# Nanobody design against a ParE-like toxin domain

The target was a ParE-like toxin domain-containing protein of a type II bacterial toxin-antitoxin system, from the Patescibacteria group.

Target sequence: MSEPENASYQIVTIPVSRQALKKLPLRIRKHLISAMEILKTDPYQTEELQPPWSGFRSLHSKYQNTQYRIVYEVDKTNSRVIIRYAATRENFYRDLRHLHLKPLVKNETSG

Starting nanobody, numbered sequentially along the chain: QVQLQESGGGLVQAGGSLRLSCAGSGRTSSILLVAWFRQAPGKEREFVSSITFPGGVTVYRDSVKGRFTIARDNAANAVYLQMNSLKPEDTAVYYCAARLRGSNLIYWGQGTQVTVSS

Predicted complex (target, then binder):
């Protein structure tokens, strides 16, 4: 009778994340795009990032022997998962600091 | 339309193993991904693991990484979940679910009980 909560989200990219994915070898890009499919069904079960990146989540995906992380926000109001970046685990936090990420989704403050 | 049937549940002692199976019928050629969810009494259903049919890409809930393995049986049009090092907190009804290409609908199986005794 009851349906799963938040069963349908649309995945969207922005110029930065689209460019980051485009720069990956095709095999890795296809792998990460496939890994994102579960976010359409459940974007909240993944690891939430530590401050100062509160409000961002990361999806972990391994390709061969390399760990990748996909950074995203959940726009619950518009049923969207906004992909913000993708990187290897080794460079993840350094890359995030250089990007100066600011939330695109107004959750707590816009109320 | 796709129909899903889980099997392989049962009672096992902590530290033990079980293998769940999710068999599909109907429009199985259109399956985009299969996922396992679980629900303990009085709790919300939670994601466990998923595998995409194109590419075989897997995702795991953090609490099961290294203990559970999802895999597709290419010949049997089935997905299984190998559960090792089981803990009492893994006790739940386990459901498989499928999404088809081009659809936002989620097709659910009927569930199989897994009970891990301490």

All structures and binding effects described here were predicted by computation, and none was measured.

## Trial 1: Positions 33 and 106

Changing the nanobody's leucine 33 to isoleucine and isoleucine 106 to valine was predicted to be harmless, with no advantage. In CDR1, Ile33 kept leucine's contact with target Glu37 and also reached Ile38. In CDR3, Val106 gave up packing against target Ala7 and formed a main-chain hydrogen bond with Glu5. These conservative changes apparently rearranged contacts without net benefit, and the starting design remained the incumbent, the best so far.

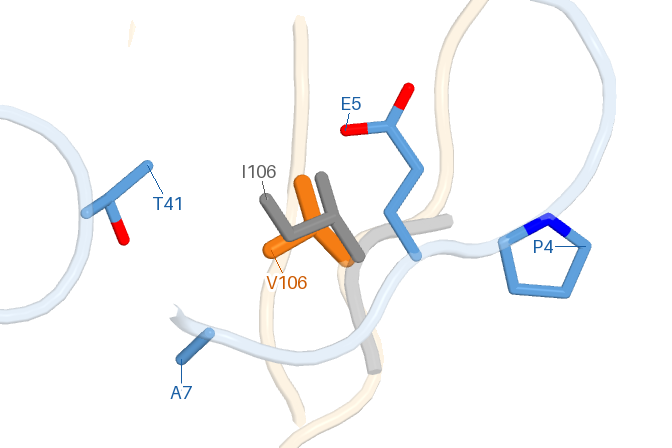
Isoleucine 106 to valine near target Pro4, Glu5, Ala7 and Thr41, with the old side chain gray, the new one orange and target residues blue. Only one of the repeated predictions is pictured each time, with dashes for its possible hydrogen bonds; the text follows the consensus of the predictions, so the two can differ.

## Trial 2: Positions 33 and 54

With leucine 33 changed to valine and proline 54 to glutamate, the design ranked far lower. Leu33 had rested against target Glu37, and Pro54 in CDR2 had only grazed Ser34, but the variant could not be placed reliably on the target. A shorter side chain, a less rigid loop or a negative charge near target Glu37 could each have been responsible.

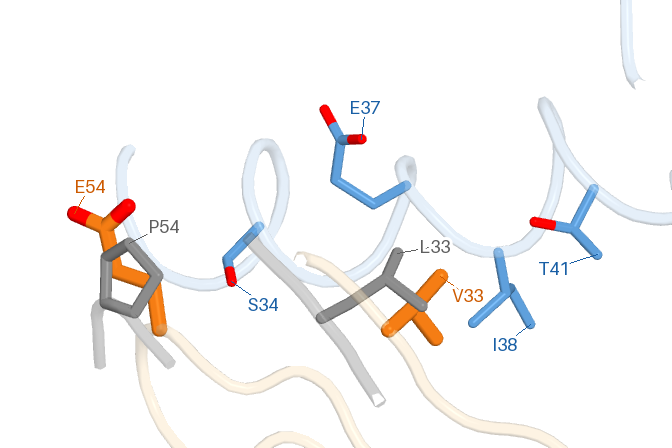
Leucine 33 to valine and proline 54 to glutamate, with target Ser34, Glu37, Ile38 and Thr41.

## Trial 3: Positions 33 and 106

Leucine 33 to phenylalanine, combined with isoleucine 106 to valine, came out far behind in the prediction. The original residues had contacted target Glu37 and Ala7, respectively; the variant had no dependable binding mode. It differed from the trial 1 design only in having phenylalanine instead of isoleucine at position 33, which suggested that an aromatic ring was too bulky against the target helix.

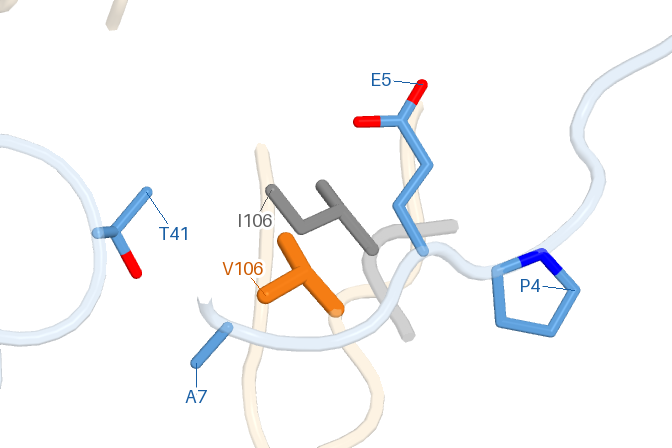
Isoleucine 106 to valine, with target Pro4, Glu5, Ala7 and Thr41.

## Trial 4: Position 59

Changing valine 59 to isoleucine in CDR2 was predicted to be helpful. Valine had touched only target Ile38, whereas isoleucine also reached Ala35 in the same helix and the target's Leu59 in a strand. The extra carbon probably covered this hydrophobic patch more fully. Nanobody Ile106 also gained contact with target Thr41, and the variant became the incumbent.

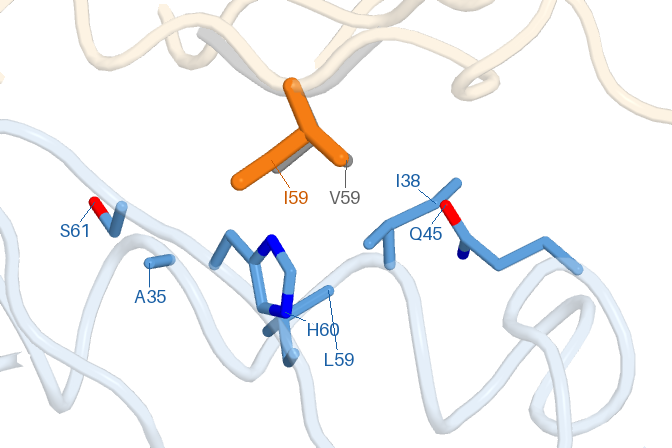
Valine 59 to isoleucine, with target Ala35, Ile38, Gln45, Leu59, His60 and Ser61.

## Trial 5: Positions 35 and 106

The nanobody's alanine 35 to tyrosine and isoleucine 106 to phenylalanine together ranked far lower, leaving no credible model of the complex. Ala35, in CDR1, had lain at the edge of contact with target Ile38. Ile106 had fitted against target Glu5, Asn6, Ala7 and Thr41, with a main-chain hydrogen bond to Glu5. Either ring might have crowded the interface.

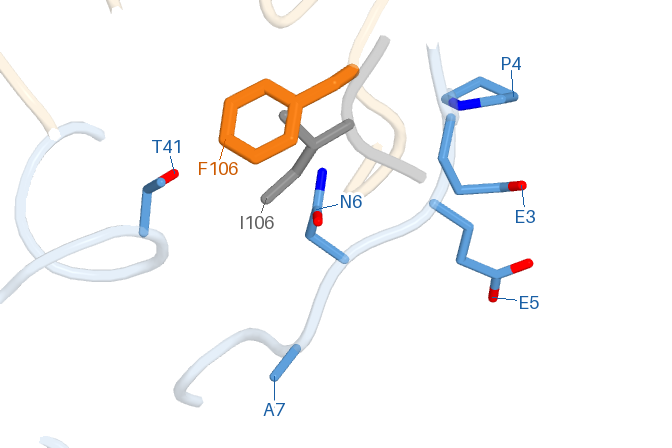
Isoleucine 106 to phenylalanine, with target Glu3 through Ala7 and Thr41.

## Trial 6: Position 104

Asparagine 104 to serine in CDR3 left the ranking essentially unchanged and was not kept. Asparagine had formed a main-chain hydrogen bond with target Ala7, while serine only brushed Asn6 and Ser8. A salt bridge from framework Arg45 to target Glu5 also disappeared. The contacts did not explain why these losses were tolerated.

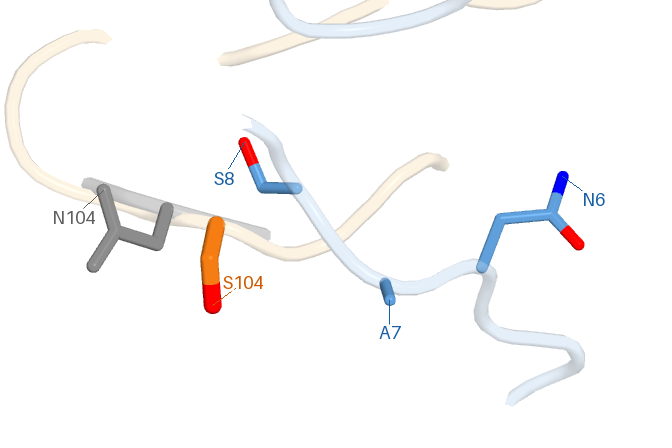
Asparagine 104 to serine, with target Asn6, Ala7 and Ser8.

## Trial 7: Positions 104 and 107

Changing asparagine 104 to methionine and tyrosine 107 to arginine was predicted to be very harmful. Asn104 had bonded to the main chain of target Ala7, and the Tyr107 ring had lain against Pro4; the new complex was too uncertain to interpret. Aromatic rings pack well on proline, so that loss may have mattered, but methionine's contribution could not be separated.

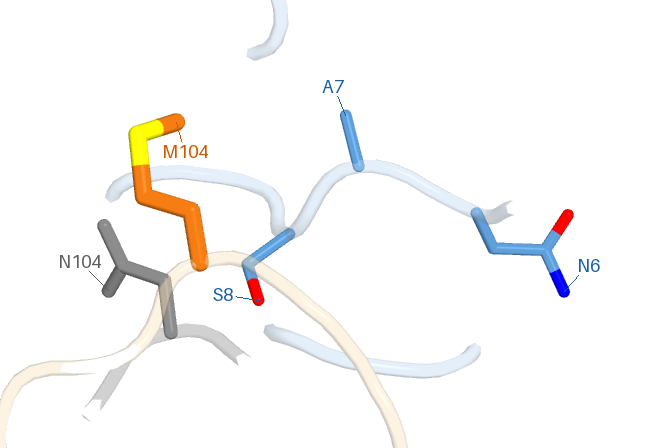
Asparagine 104 to methionine, with target Asn6, Ala7 and Ser8.

## Trial 8: Position 50

The design ranked far lower when serine 50 was changed to glutamine. This small CDR2 residue had sat directly against target Ile38, and the variant found no convincing position on the target. There was probably too little room for a longer side chain, whose amide would also have been poorly matched to a hydrocarbon surface.

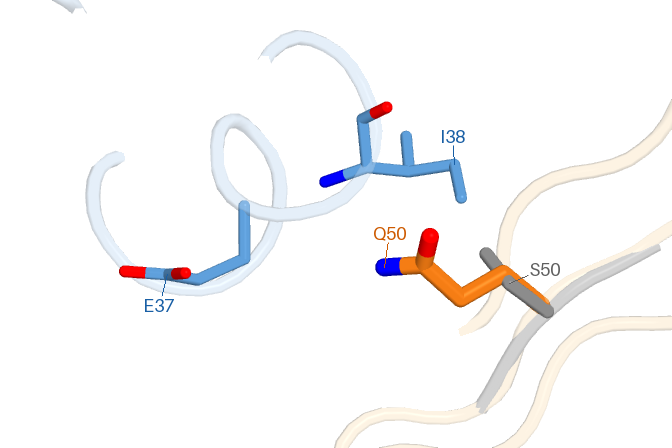
Serine 50 to glutamine, overlaid on the incumbent's pose, with target Glu37 and Ile38.

## Trial 9: Position 52

Threonine 52 to valine in CDR2 came out far behind in the prediction. Threonine had formed a hydrogen bond with target Ser34, whereas no reliable complex emerged with valine. The two residues have nearly the same shape, but valine carries a methyl in place of the hydroxyl, so the polar group was probably what this site needed.

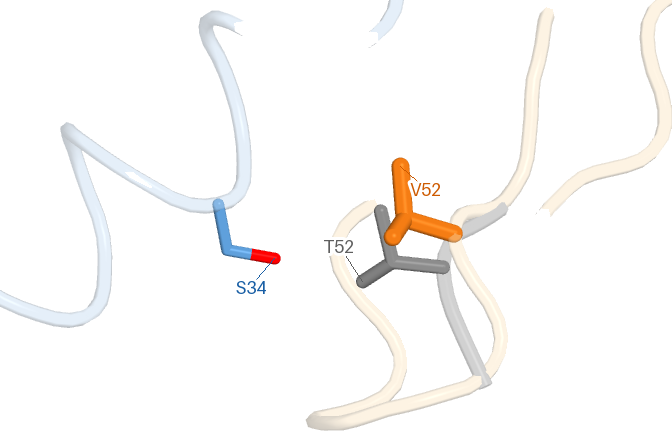
Threonine 52 to valine, with target Ser34.

## Trial 10: Position 105

Leucine 105 to arginine in CDR3 was predicted to be neutral, and the incumbent stayed. Leucine had packed against target Pro4 and Asn6, while arginine only skimmed Glu5 and Asn6. Nanobody Tyr107 also lost contact with target Pro4. A positive charge near the target's acidic N-terminus may have offset the lost packing, although arginine formed no salt bridge.

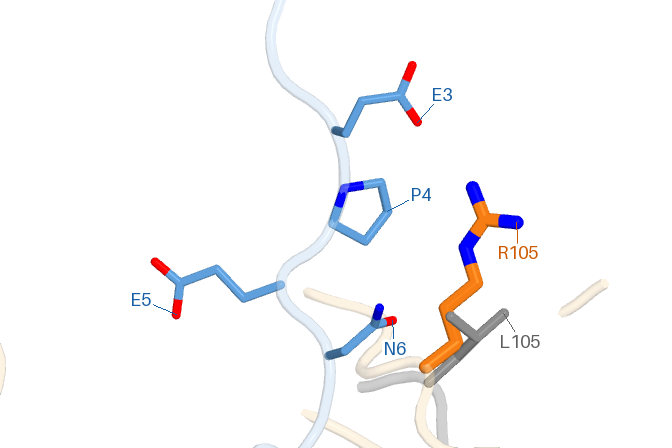
Leucine 105 to arginine, with target Glu3, Pro4, Glu5 and Asn6.

## Trial 11: Positions 99 and 105

Together, arginine 99 to glutamine and leucine 105 to tyrosine ranked far lower, with no trustworthy binding mode. Arg99 in CDR3 had formed a salt bridge with target Glu37 and a hydrogen bond to its main chain, and had packed against Lys40 despite their like charges. Leu105 had contacted target Pro4 and Asn6. Losing the salt bridge was a plausible cause, but this pair alone could not show it.

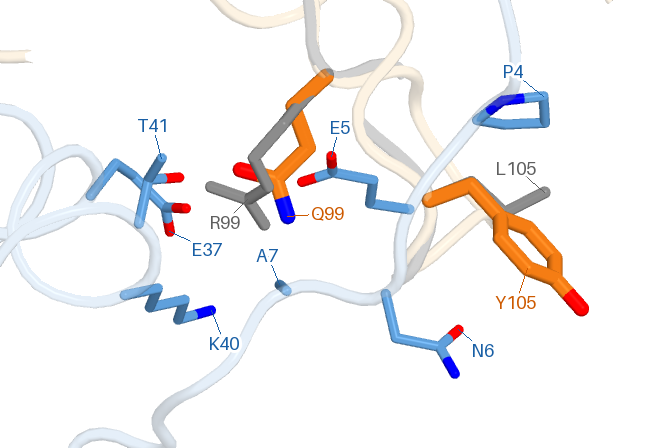
Arginine 99 to glutamine and leucine 105 to tyrosine, overlaid on the incumbent's pose, with target Pro4 through Ala7, Glu37, Lys40 and Thr41.

## Trial 12: Position 99

Arginine 99 to glutamine alone was predicted to be very harmful. The variant again lacked a credible complex, so this change was sufficient without tyrosine at position 105. Glutamine can form hydrogen bonds, but it is shorter and uncharged. Arginine's pairing with target Glu37 apparently outweighed any repulsion from Lys40.

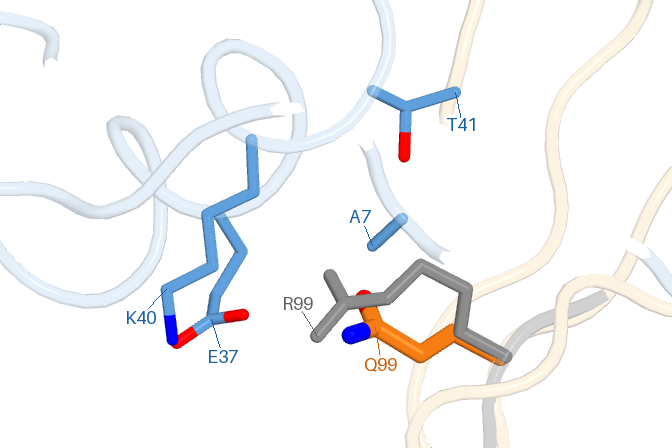
Arginine 99 to glutamine, overlaid on the incumbent's pose, with target Ala7, Glu37, Lys40 and Thr41.

## Trial 13: Positions 104 and 105

Combining asparagine 104 to serine with leucine 105 to arginine put the design ahead in the prediction. Ser104 retained the main-chain hydrogen bond to target Ala7 and now packed against that residue, as did nanobody Arg99. Arg105 traded leucine's packing for glancing contact with target Glu5 and Asn6. Nanobody Ile106, Tyr107 and Trp108 lost packing with target Ala7, Pro4 and Glu5, respectively.

Neither change had helped alone, so the benefit belonged to the pair, perhaps because it reseated CDR3 around target Ala7. Both were carried into the new incumbent.

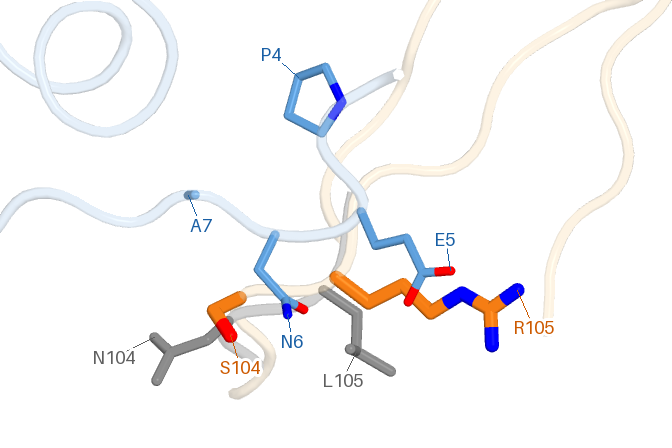
Asparagine 104 to serine and leucine 105 to arginine, with target Pro4, Glu5, Asn6 and Ala7.

## Trial 14: Position 59

Returning isoleucine 59 to valine made the design rank lower. Valine still touched target Ala35 and Ile38 but fell short of the target's Leu59. This agreed with trial 4 and suggested that reaching the strand was isoleucine's main advantage.

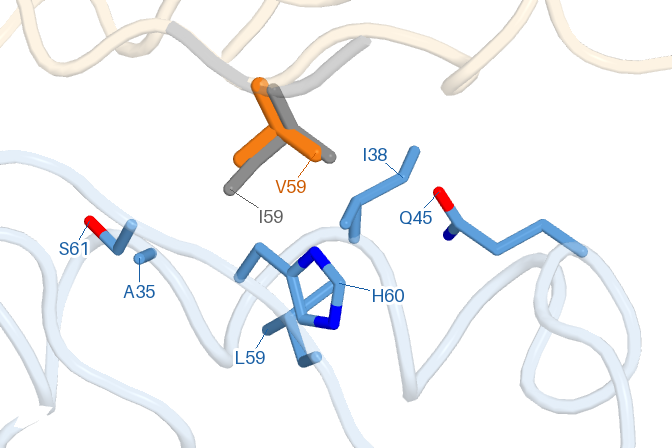
Isoleucine 59 to valine, with target Ala35, Ile38, Gln45, Leu59, His60 and Ser61.

## Trial 15: Position 50

Serine 50 to phenylalanine came out far behind in the prediction. Serine had fitted against target Ile38, but the variant could not be positioned with confidence. Because a hydrophobic ring had fared as poorly as polar glutamine, size was a likelier limitation here than polarity.

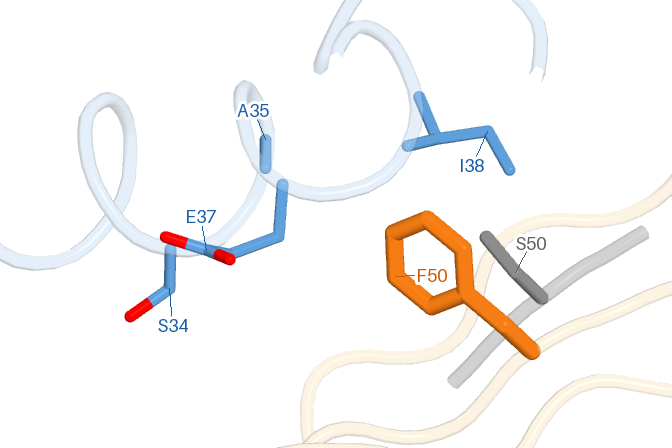
Serine 50 to phenylalanine, with target Ser34, Ala35, Glu37 and Ile38.

## Trial 16: Position 105

Changing arginine 105 to threonine was predicted to be harmful. Arginine had lightly touched target Glu5 and Asn6, and threonine grazed only Asn6. Nanobody Ser104 lost its hydrogen bond to target Ala7, and Arg99 lost its packing there. Ser104 had also lacked that bond beside leucine in trial 6, suggesting that Arg105 helped indirectly by positioning the serine-containing loop.

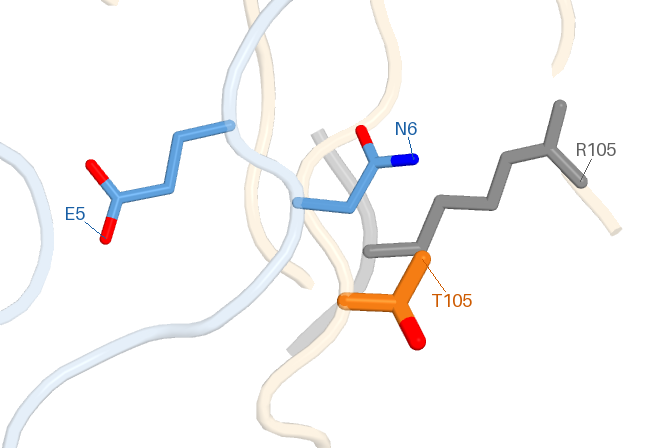
Arginine 105 to threonine, with target Glu5 and Asn6.

## Trial 17: Position 56

With glycine 56 changed to asparagine in CDR2, the design ranked higher and became the incumbent. Neither residue made a persistent contact with the target, but their neighbours shifted. Nanobody Thr52 moved its hydrogen bond to the main chain of target Ser34 and gained packing against Glu37. The main chain of nanobody Pro54 also bonded to target Ser34, while Ile59 lost contact with target Ala35. Asparagine can adopt turn conformations often occupied by glycine and is less flexible, so it may have steadied the loop.

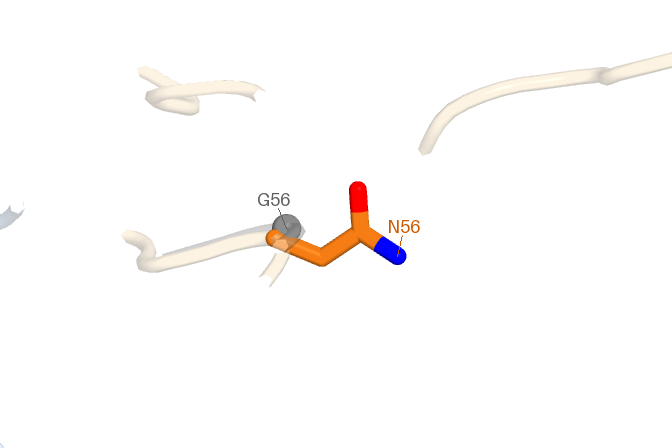
Glycine 56 to asparagine, with no target residue near enough to be drawn.

## Trial 18: Position 59

Isoleucine 59 to leucine ranked far lower. Isoleucine had contacted the target's Leu59, whereas leucine lay against target Ile38 instead. Nanobody Thr52 still formed a hydrogen bond with target Ser34, but lost its bond to that residue's main chain and its packing on Ser34 and Glu37. New contacts from nanobody Phe37 to target Asp42 and from Ile106 to Thr41 did not compensate. Leucine and isoleucine have the same size but branch differently, so shape probably decided the fit.

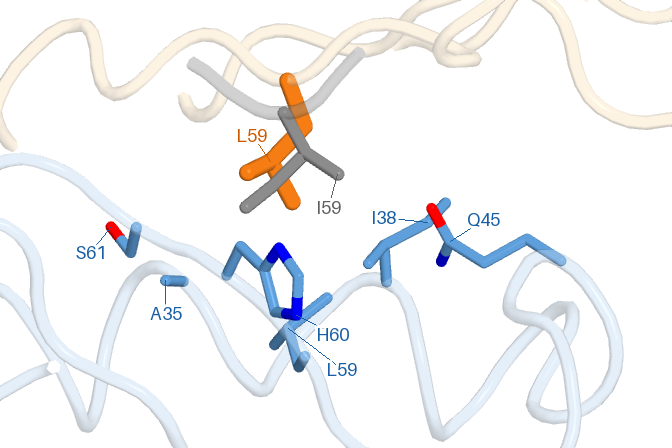
Isoleucine 59 to leucine, with target Ala35, Ile38, Gln45, Leu59, His60 and Ser61.

## The final design

The best design was the incumbent from trial 17, carrying glycine 56 to asparagine, valine 59 to isoleucine, asparagine 104 to serine and leucine 105 to arginine. It came out far ahead of the starting nanobody in the prediction, and its modelled interface was moderately confident.

Final sequence: QVQLQESGGGLVQAGGSLRLSCAGSGRTSSILLVAWFRQAPGKEREFVSSITFPGNVTIYRDSVKGRFTIARDNAANAVYLQMNSLKPEDTAVYYCAARLRGSSRIYWGQGTQVTVSS

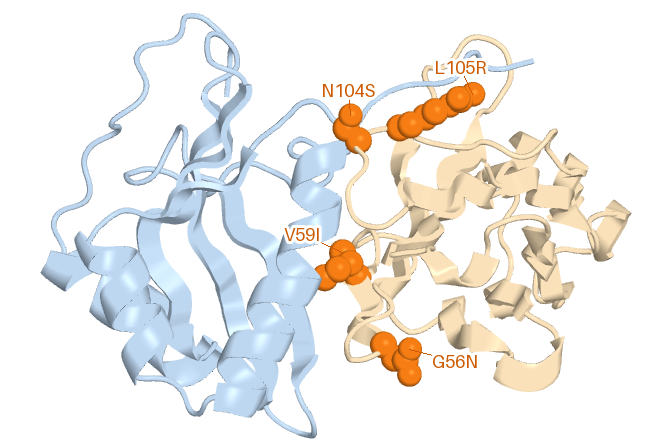
The final complex, with the target pale blue, the nanobody pale orange and side chains that differ from the start shown as orange spheres.

## What the target wants from a binder

The predictions favored a close fit along the target helix bearing Ser34, Glu37 and Ile38. On the nanobody, this meant a hydroxyl at position 52 for target Ser34, arginine at 99 for Glu37, and a small residue at 50 against Ile38. Aliphatic Leu32, Leu33 and Val57, with framework Phe47, completed the packing. Isoleucine was preferred at position 59, where it reached the target's Leu59, and asparagine at 56 appeared to support CDR2 without touching the target.

Along the target's N-terminal loop, the predictions favored main-chain hydrogen bonds from nanobody Ser104 to Ala7 and from Ile106 to Glu5, with framework Arg45 also pairing with target Glu5. Ser104 and Arg105 were helpful only together.

The predictions disfavored bulk at nanobody position 50, phenylalanine at 33, valine or leucine at 59, and threonine in place of Arg105. They also strongly disfavored removing the hydroxyl at 52 or replacing Arg99 with uncharged glutamine.